# Substitutions in a minibinder against an Mrr-like domain

A tryptophan in the helix that follows a short, polar loop is the most distinctive residue of this site. The target was a restriction system protein from Symmachiella containing an Mrr-like N-terminal domain, and the sequence used may cover only part of it.

Target: MPTTPLERMKVDLCSQIEEMIAELSNAENSVKQGDFNVSAEILESVSQRINAAAQAARNSGEEAHQTTWIHFKRPILEVLVREGGSARNWQVFQYLEDHLRLTAGDKQQHVDETRETEWQHECRIAGKTMREEPLNYLEPITVPGVWTITEAGREHLEELRRADGLAMQ

Starting 73-residue minibinder: MLEAFARQIRDPNISEREFRRLKREFYRLMLRTMALAERLPGPSPEIRRAARELREVNELVREKEREFRREDR

A model of the two together, with the target as the first chain:
């Protein structure tokens, strides 16, 4: 058993994350059985529990290891908007390095790439994913090394910013 | 977690109607999972695994969609 309130909160969060992974597995089983409505209901319930857990954990501080491509989505959109809609690779990476709390795990050399850190690799994955359906937040690459935000990407960033304003209320 | 989606998407006998229904449900799952992951206080091995699986299945969805587009020409 953890002995401090902070340690207890962190243990509770890990448990909640494992429960959420189990609920997503249940949604997968519902798809396998063809019952997509049950899958949507499970996902909504998990979303509400995650939001509550995240709010509870904010006082305990954030435990960090390797950042996922999902977590790079918003900061990439932010730098592209800041740069007027487009930015070069190095501008994106420099902004992320200056504005994110990258962990020691993020800064490790990527196993299959000699010039690339783990976070730079994940950042490229985020870019690729955002250029594809269902996201389409970035334009397809037409000039190598240049990233360009779409109107859908701008709308998504505004949605995220509005959600921040509601959480601060 | 996403193996059932991947298996059904890979099914060579899946109809375009069935594929579009699965794609819609997968996209909903993907977007919801992304929103959940962003609200967590930090990444964990479980969330990193889920993020990787989402990307892998999305790549399968994109590949299957290209197969249907070739048949529609």
């Amino acid at each position: 058993m953890p002995t401090t309130p902070l340690e207890r909160m962190k243990v509770d969060l890990c448990s909640q994350i494992e429960e959420m992974i189990a609920e997503l597995s249940n949604a997968e089983n519902s798809v396998k059985q063809g019952d997509f409505n049950v899958s949507a209901e499970i996902l909504e319930s998990v979303s509400q529990r995650i939001n509550a857990a995240a709010q509870a954990a904010r006082n305990s501080g954030e435990e960090a290891h390797q950042t996922t491509w999902i977590h790079f989505k918003r900061p990439i959109l932010e730098v592209l908007v800041r740069e007027g809609g487009s930015a070069r690779n190095w501008q994106v990476f420099q902004y992320l390095e200056d504005h994110l709390r990258l962990t020691a795990g993020d800064k490790q050399q990527h196993v299959d790439e000699t010039r690339e850190t783990e976070w730079q690799h994940e950042c490229r994955i985020a870019g690729k994913t955002m250029r594809e359906e269902p996201l389409n937040y970035l334009e397809p690459i037409t000039v190598p090394g240049v990233w360009t935000i779409t109107e859908a990407g701008r709308e998504h960033l505004e949605e995220l910013r509005r959600a921040d304003g509601l959480a601060m209320q | 977690m996403l193996e059932a989606f991947a298996r059904q998407i890979r099914d060579p006998n899946i109809s375009e109607r069935e594929f579009r229904r699965l794609k819609r449900e997968f996209y909903r799952l993907m977007l919801r999972t992304m929103a959940l992951a962003e609200r967590l206080p930090g990444p964990s091995p479980e969330i990193r695994r889920a993020a990787r699986e989402l990307r892998e299945v999305n790549e399968l969805v994109r590949e299957k969609e290209r197969e249907f587009r070739r048949e529609d020409r």

All structures were modeled, so every effect on binding is a prediction, not a measurement.

The binder initially met the target mainly through its second and third helices and their connecting loop. Binder M30, M34 and A51 lay against target W69, while binder E38 and K23 formed salt bridges with target K73 and E133, respectively. Each trial was built on and compared with the reference, the best design up to that point.

## 1. Y27L and R39W

Y27L with R39W gave a predicted loss. Binder Y27 had rested on target E133 and P134 and hydrogen-bonded to E133, which a leucine side chain cannot do. Binder R39 had only grazed target R58. The variant had no reliable pose, leaving the cause uncertain.

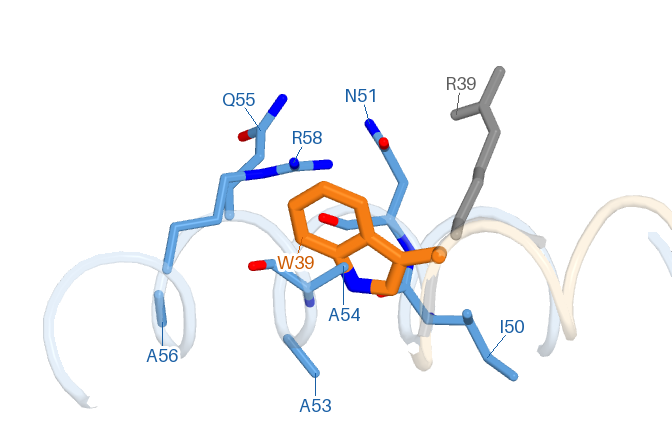
R39W near target I50, A54 and R58, with the old side chain in gray, the new one in orange and target residues in blue. Throughout, dashed lines are the polar contacts of just the one model drawn; the text goes by what most predictions agree on, which may be fewer bonds.

## 2. E3R, Q8K, E25R and E46S

Computed binding went down with E3R, Q8K, E25R and E46S, and the binder could not be placed with confidence. The replaced glutamates had no persistent target contacts, and binder Q8 only brushed target K32. Contacts did not explain the loss, although the shift toward positive charge may have mattered.

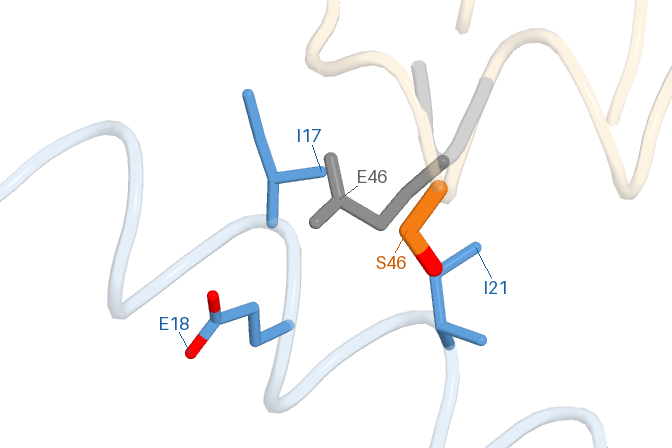
E46S with target I17, E18 and I21.

## 3. I47V and L54I

I47V and L54I produced a large predicted gain and were carried forward. Binder V47 lightly touched target H71 as well as T68, and I54 just reached target W69, whereas L54 had lacked a steady partner. Elsewhere, binder R55 gained packing on target W69 and T129, and binder E46 on target I17. These modest changes in shape may have seated helix 3 better, but their contributions were not separated.

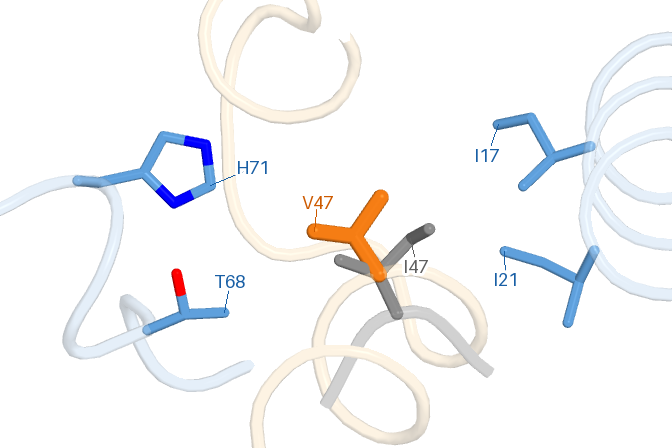
I47V beside target T68 and H71.

## 4. L29V and A50G

Predicted affinity fell sharply with L29V and A50G, and no dependable pose emerged. Binder L29 had packed against target L43, which the shorter valine might not reach. Binder A50 had no steady target contact, but glycine there could have destabilized helix 3.

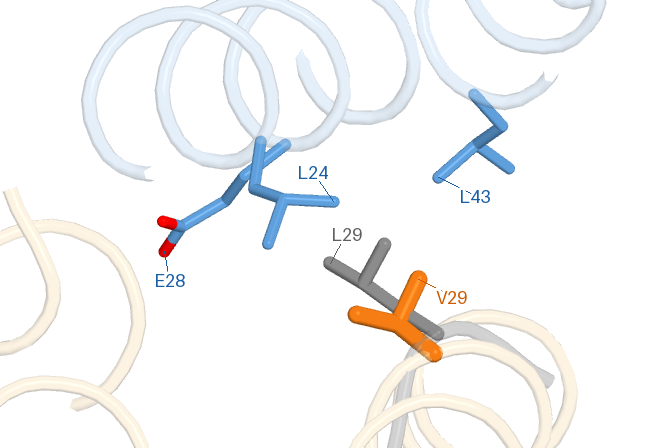
L29V with target L24, E28 and L43.

## 5. R62H and E65I

The pair R62H and E65I caused a large predicted loss. Binder R62 had packed on target E132 and engaged E133 through a salt bridge and a backbone hydrogen bond. Binder E65 had sat near the like-charged E133. Isoleucine removed that charge but could offer the acidic loop no polar partner. With the pose unresolved, neither substitution could be singled out.

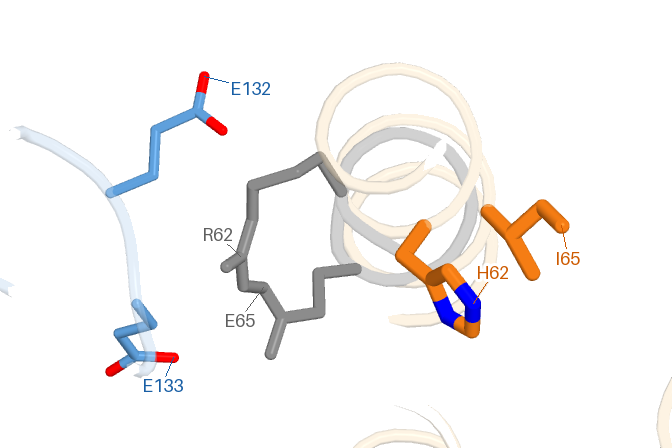
R62H and E65I with target E132 and E133.

## 6. M1N, M30W, S44I and R62K

With M1N, M30W, S44I and R62K, computed binding dropped steeply and the pose became uncertain. Binder M30 had rested on target P134, where tryptophan may have been too bulky. Lysine kept the charge of binder R62 but not its forked hydrogen-bonding group. Binder M1 had made a backbone hydrogen bond with target E28, and S44 had skimmed target I17.

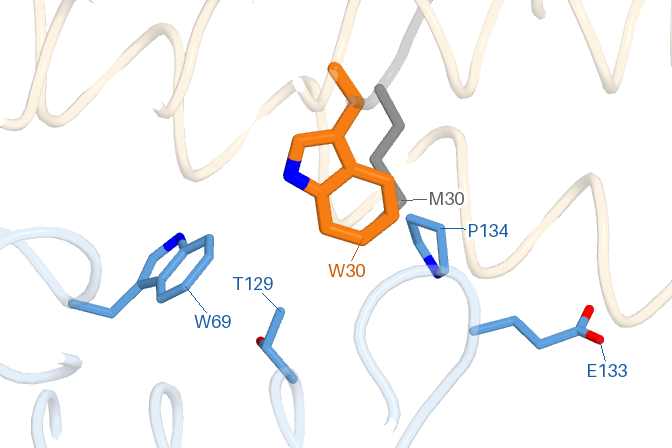
M30W among target W69, T129, E133 and P134.

## 7. Y27L and R32H

Combining Y27L with R32H led to a large predicted loss, with no credible placement. Leucine again removed the ring that lay on target E133 and P134, and the shorter, mostly neutral histidine was unlikely to keep the salt bridge from binder R32 to target E44. Y27L had now featured in both this loss and that of trial 1, though never alone.

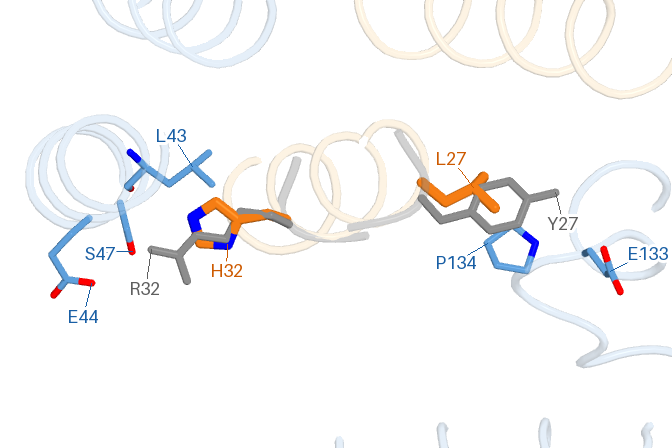
R32H and Y27L with target E44, E133 and P134.

## 8. G42P, P43G, E59D and R62H

Predicted affinity rose with G42P, P43G, E59D and R62H, and this variant became the reference. The loop proline effectively moved back one position: binder P42 packed on target H65, T67 and H71, whereas G42 had only brushed H71. Binder G43 kept just light contact with target H65 and Q66. The relocated ring may have fitted this surface better.

Binder D59 retained the salt bridge to target K128. Binder H62 gave up the salt bridge to target E133, kept the bond to its backbone and added a hydrogen bond to E132. R62H was therefore tolerated here, which cast suspicion on E65I in trial 5.

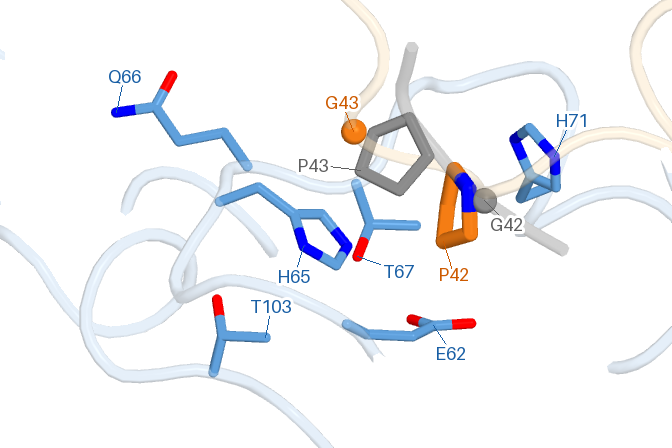
G42P and P43G beside target H65, Q66, T67 and H71.

## 9. L31V, M34W, E38I and P41V

A large predicted loss followed L31V, M34W, E38I and P41V, and the model found no trustworthy pose. Binder M34 had nestled among target W69, I70, K73 and L135, where tryptophan might not fit. Isoleucine could not replace the salt bridge from binder E38 to target K73. The packing of binder L31 on target P134, and of P41 on target A57, was also at stake.

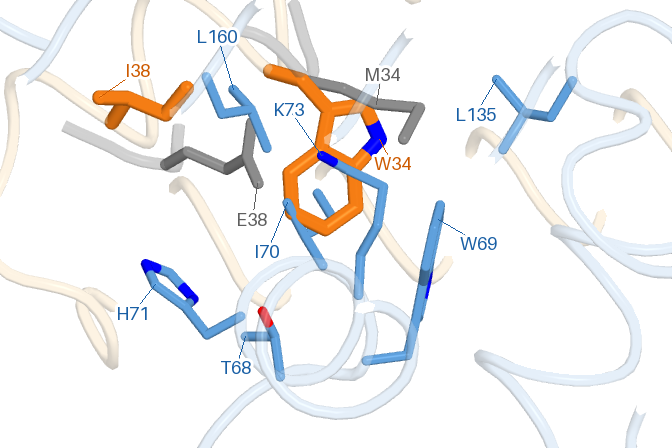
M34W and E38I with target W69, I70, K73 and L135.

## 10. M1F and E46L

M1F and E46L lowered computed binding. Binder F1 packed on target L24, whereas methionine had made only glancing contacts. Binder L46 kept target I17 but lost I21, and M34 lost target I70. Other contacts appeared, including binder I54 on target W69, so the contacts gave no clear explanation.

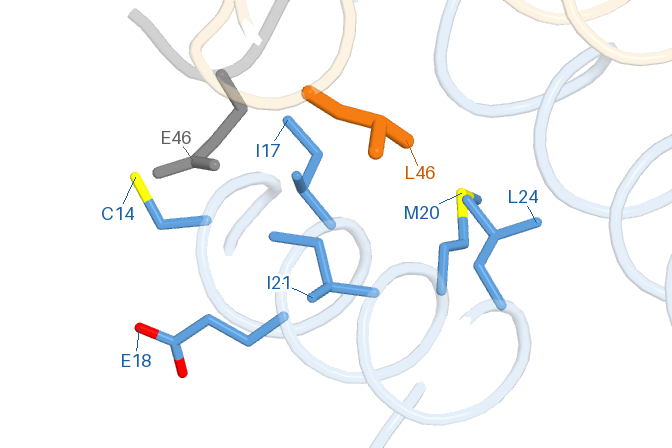
E46L near target I17 and I21.

## 11. E25R and P42F

After E25R and P42F, predicted affinity fell far below the reference. Binder E25 had by then been packing on target F36, and P42 on target H65, T67 and H71. Phenylalanine added bulk and removed proline's backbone constraint, which may have disturbed the loop, but no firm pose was available to confirm this.

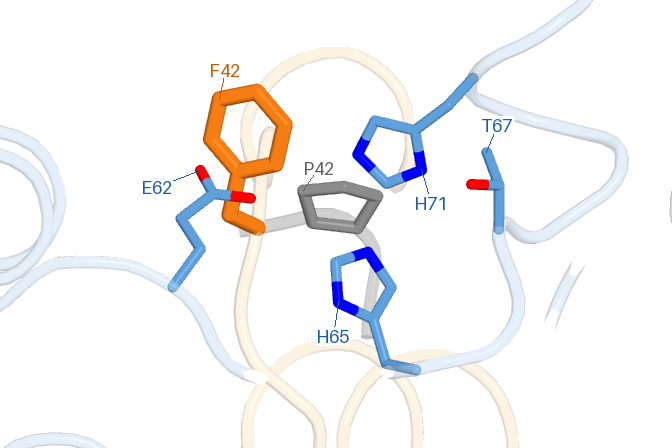
P42F with target H65, T67 and H71.

## 12. R28K and P42L

R28K and P42L brought a large predicted loss. The binder shifted, and L42 kept only target H71 of proline's partners. Binder L40 lost its packing on target I50 and its backbone hydrogen bond to H71, and M34 lost target L135. Because the conservative R28K removed only a faint contact with target F36, loss of the proline was the likelier cause.

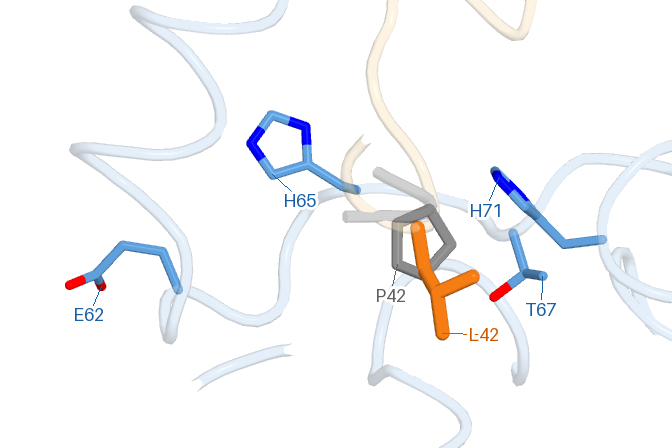
P42L near target H65, T67 and H71.

## 13. R32V, R39Q, P42I and R49H

Computed binding went down markedly with R32V, R39Q, P42I and R49H. In a shifted pose, binder I42 held target T67 and H71 but not H65. Binder positions 32 and 39 exchanged packing on target L43 and I50, respectively, for marginal contacts. A new hydrogen bond from binder H49 to target R49 apparently did not compensate.

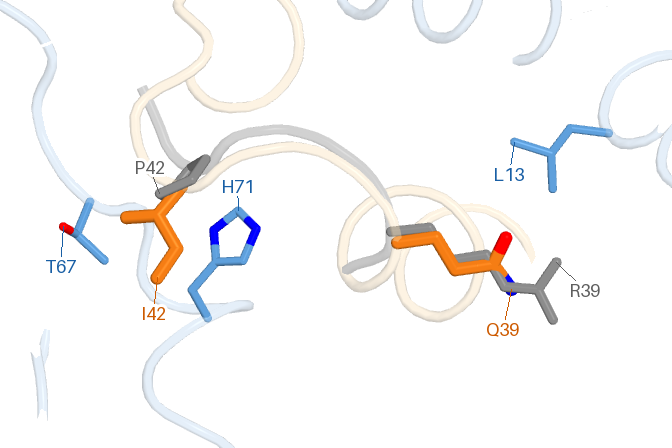
P42I and R39Q with target L13, T67 and H71.

## 14. R39F and G43V

R39F together with G43V gave a large predicted loss. Binder F39 packed on target L13 and M20 in place of I50, and V43 packed on target H65, while binder H62 lost its hydrogen bond to target E132. The added hydrophobic contact was not enough, perhaps because the loop needed glycine's backbone freedom.

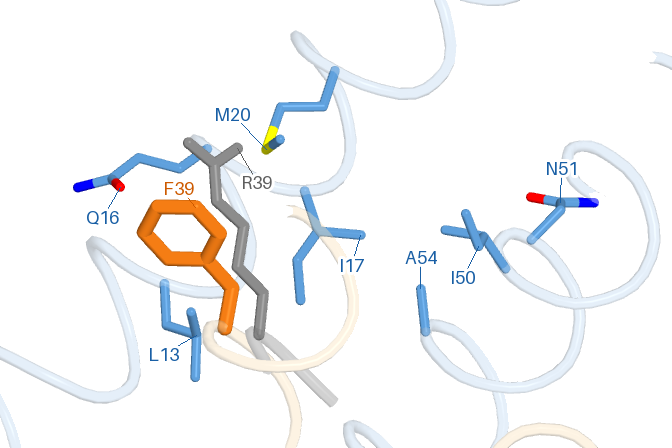
R39F among target L13, M20 and I50.

## 15. A37D, V47L, R49N and E65M

Predicted affinity declined with A37D, V47L, R49N and E65M. Binder D37 kept alanine's contacts but placed a charge against hydrophobic target I70, a plausible cost. Binder L47 lost its light touch on target H71, N49 remained unengaged, and M65 packed on target E133. The pose moved, breaking the contacts of binder L40, P41 and H62's hydrogen bond with target I50, A57 and E132, respectively.

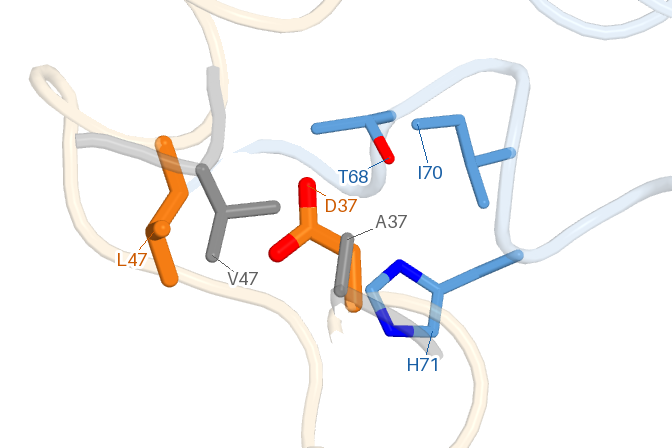
A37D and V47L beside target T68, I70 and H71.

## 16. P42Q and R55E

For P42Q and R55E, the result was a large predicted loss. The pose shifted, and binder Q42 left target H65 while forming hydrogen bonds to T67 and the R101 backbone. Binder E55 still packed on target I125 but lost arginine's hydrogen bond to T129 and salt bridge to E132. Those bonds may have outweighed arginine's repulsion from target K128, although the proline was lost too.

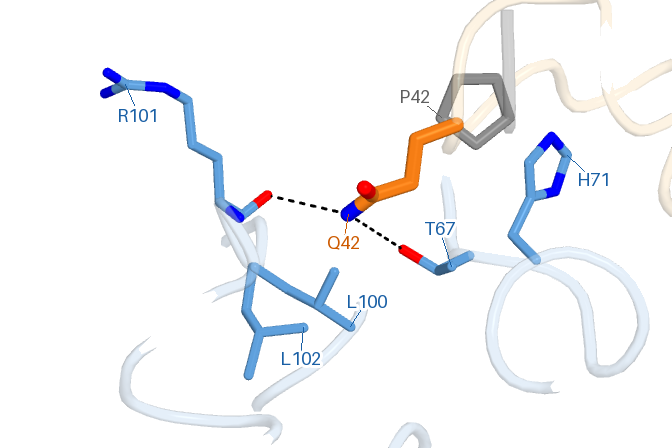
P42Q with target T67, H71 and R101.

## 17. Q8M and R55Q

Q8M and R55Q reduced computed binding. Binder Q55 packed on target W69 and I125 but made neither of arginine's polar bonds, and binder H62 lost its hydrogen bond to target E132 as the pose moved. Since Q8M removed only a slight contact with target K32, the loss probably arose at position 55.

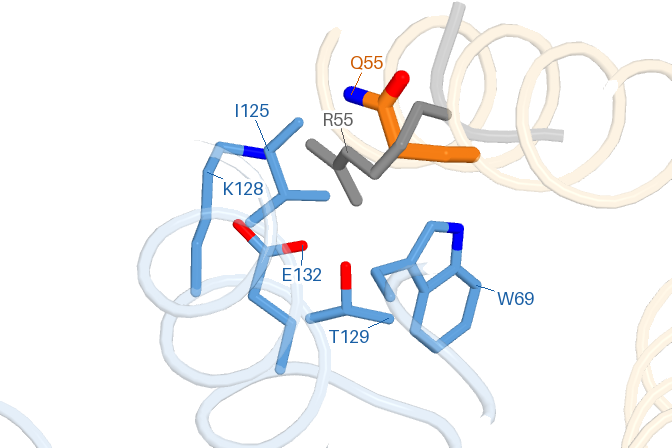
R55Q among target W69, I125, T129 and E132.

## 18. L31V and M34I

With L31V and M34I, predicted affinity rose, and both substitutions were kept. Binder V31 only grazed target P134 and L135, and I34 retained target W69 and K73 while releasing I70 and L135. The pose adjusted: a backbone hydrogen bond to target H71 was lost from binder A37 and gained by E38, I54 packed on target W69, and N58 hydrogen-bonded to target E132. The compact branched side chains may have permitted this reseating. L31V was thus unlikely to explain the loss in trial 9 by itself.

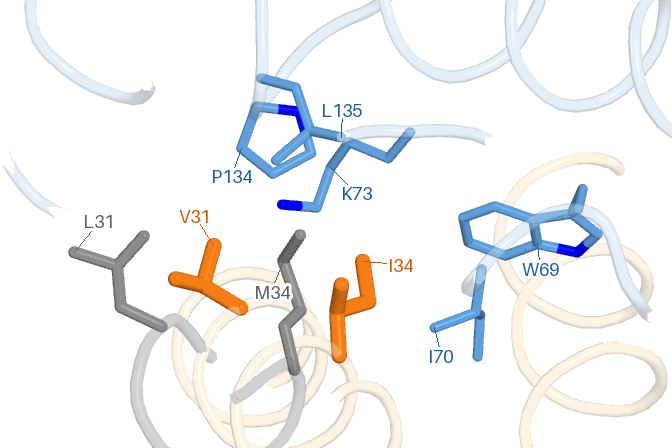
M34I and L31V with target W69, K73, P134 and L135.

## The resulting design

The best design came from trial 18 and carried L31V, M34I, G42P, P43G, I47V, L54I, E59D and R62H. It showed a large predicted gain over the start and a confidently modeled interface.

Final sequence: MLEAFARQIRDPNISEREFRRLKREFYRLMVRTIALAERLPPGSPEVRRAAREIREVNDLVHEKEREFRREDR

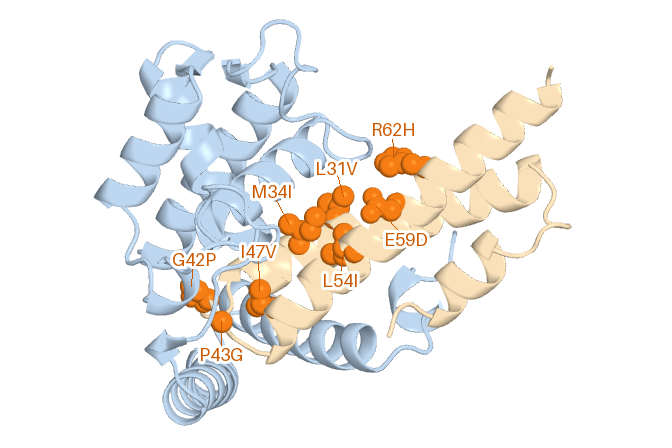
The final complex, with the target in pale blue, the binder in pale orange and side chains that differ from the start as orange spheres.

## What the predictions favored

The predictions favored compact hydrophobic side chains around target T68 to H71: binder I34, A51 and I54 on W69, A37 on I70, and V47 on H71. In the binder loop, they favored P42 against target T67 and H71, followed by glycine. Binder Y27 and M30 covered target P134.

Around this core, the favored design used polar partners: an acid at binder position 38 for target K73, arginine at 55 for target T129 and E132, and the hydrogen-bond donors N58 and H62 for E132.

The predictions argued against replacing binder P42, R55 or Y27, placing tryptophan at 30 or 34, putting a charge at 37, or adding hydrophobic bulk at 39, 43 or 46. Because every trial combined substitutions, these position-level preferences remain inferences.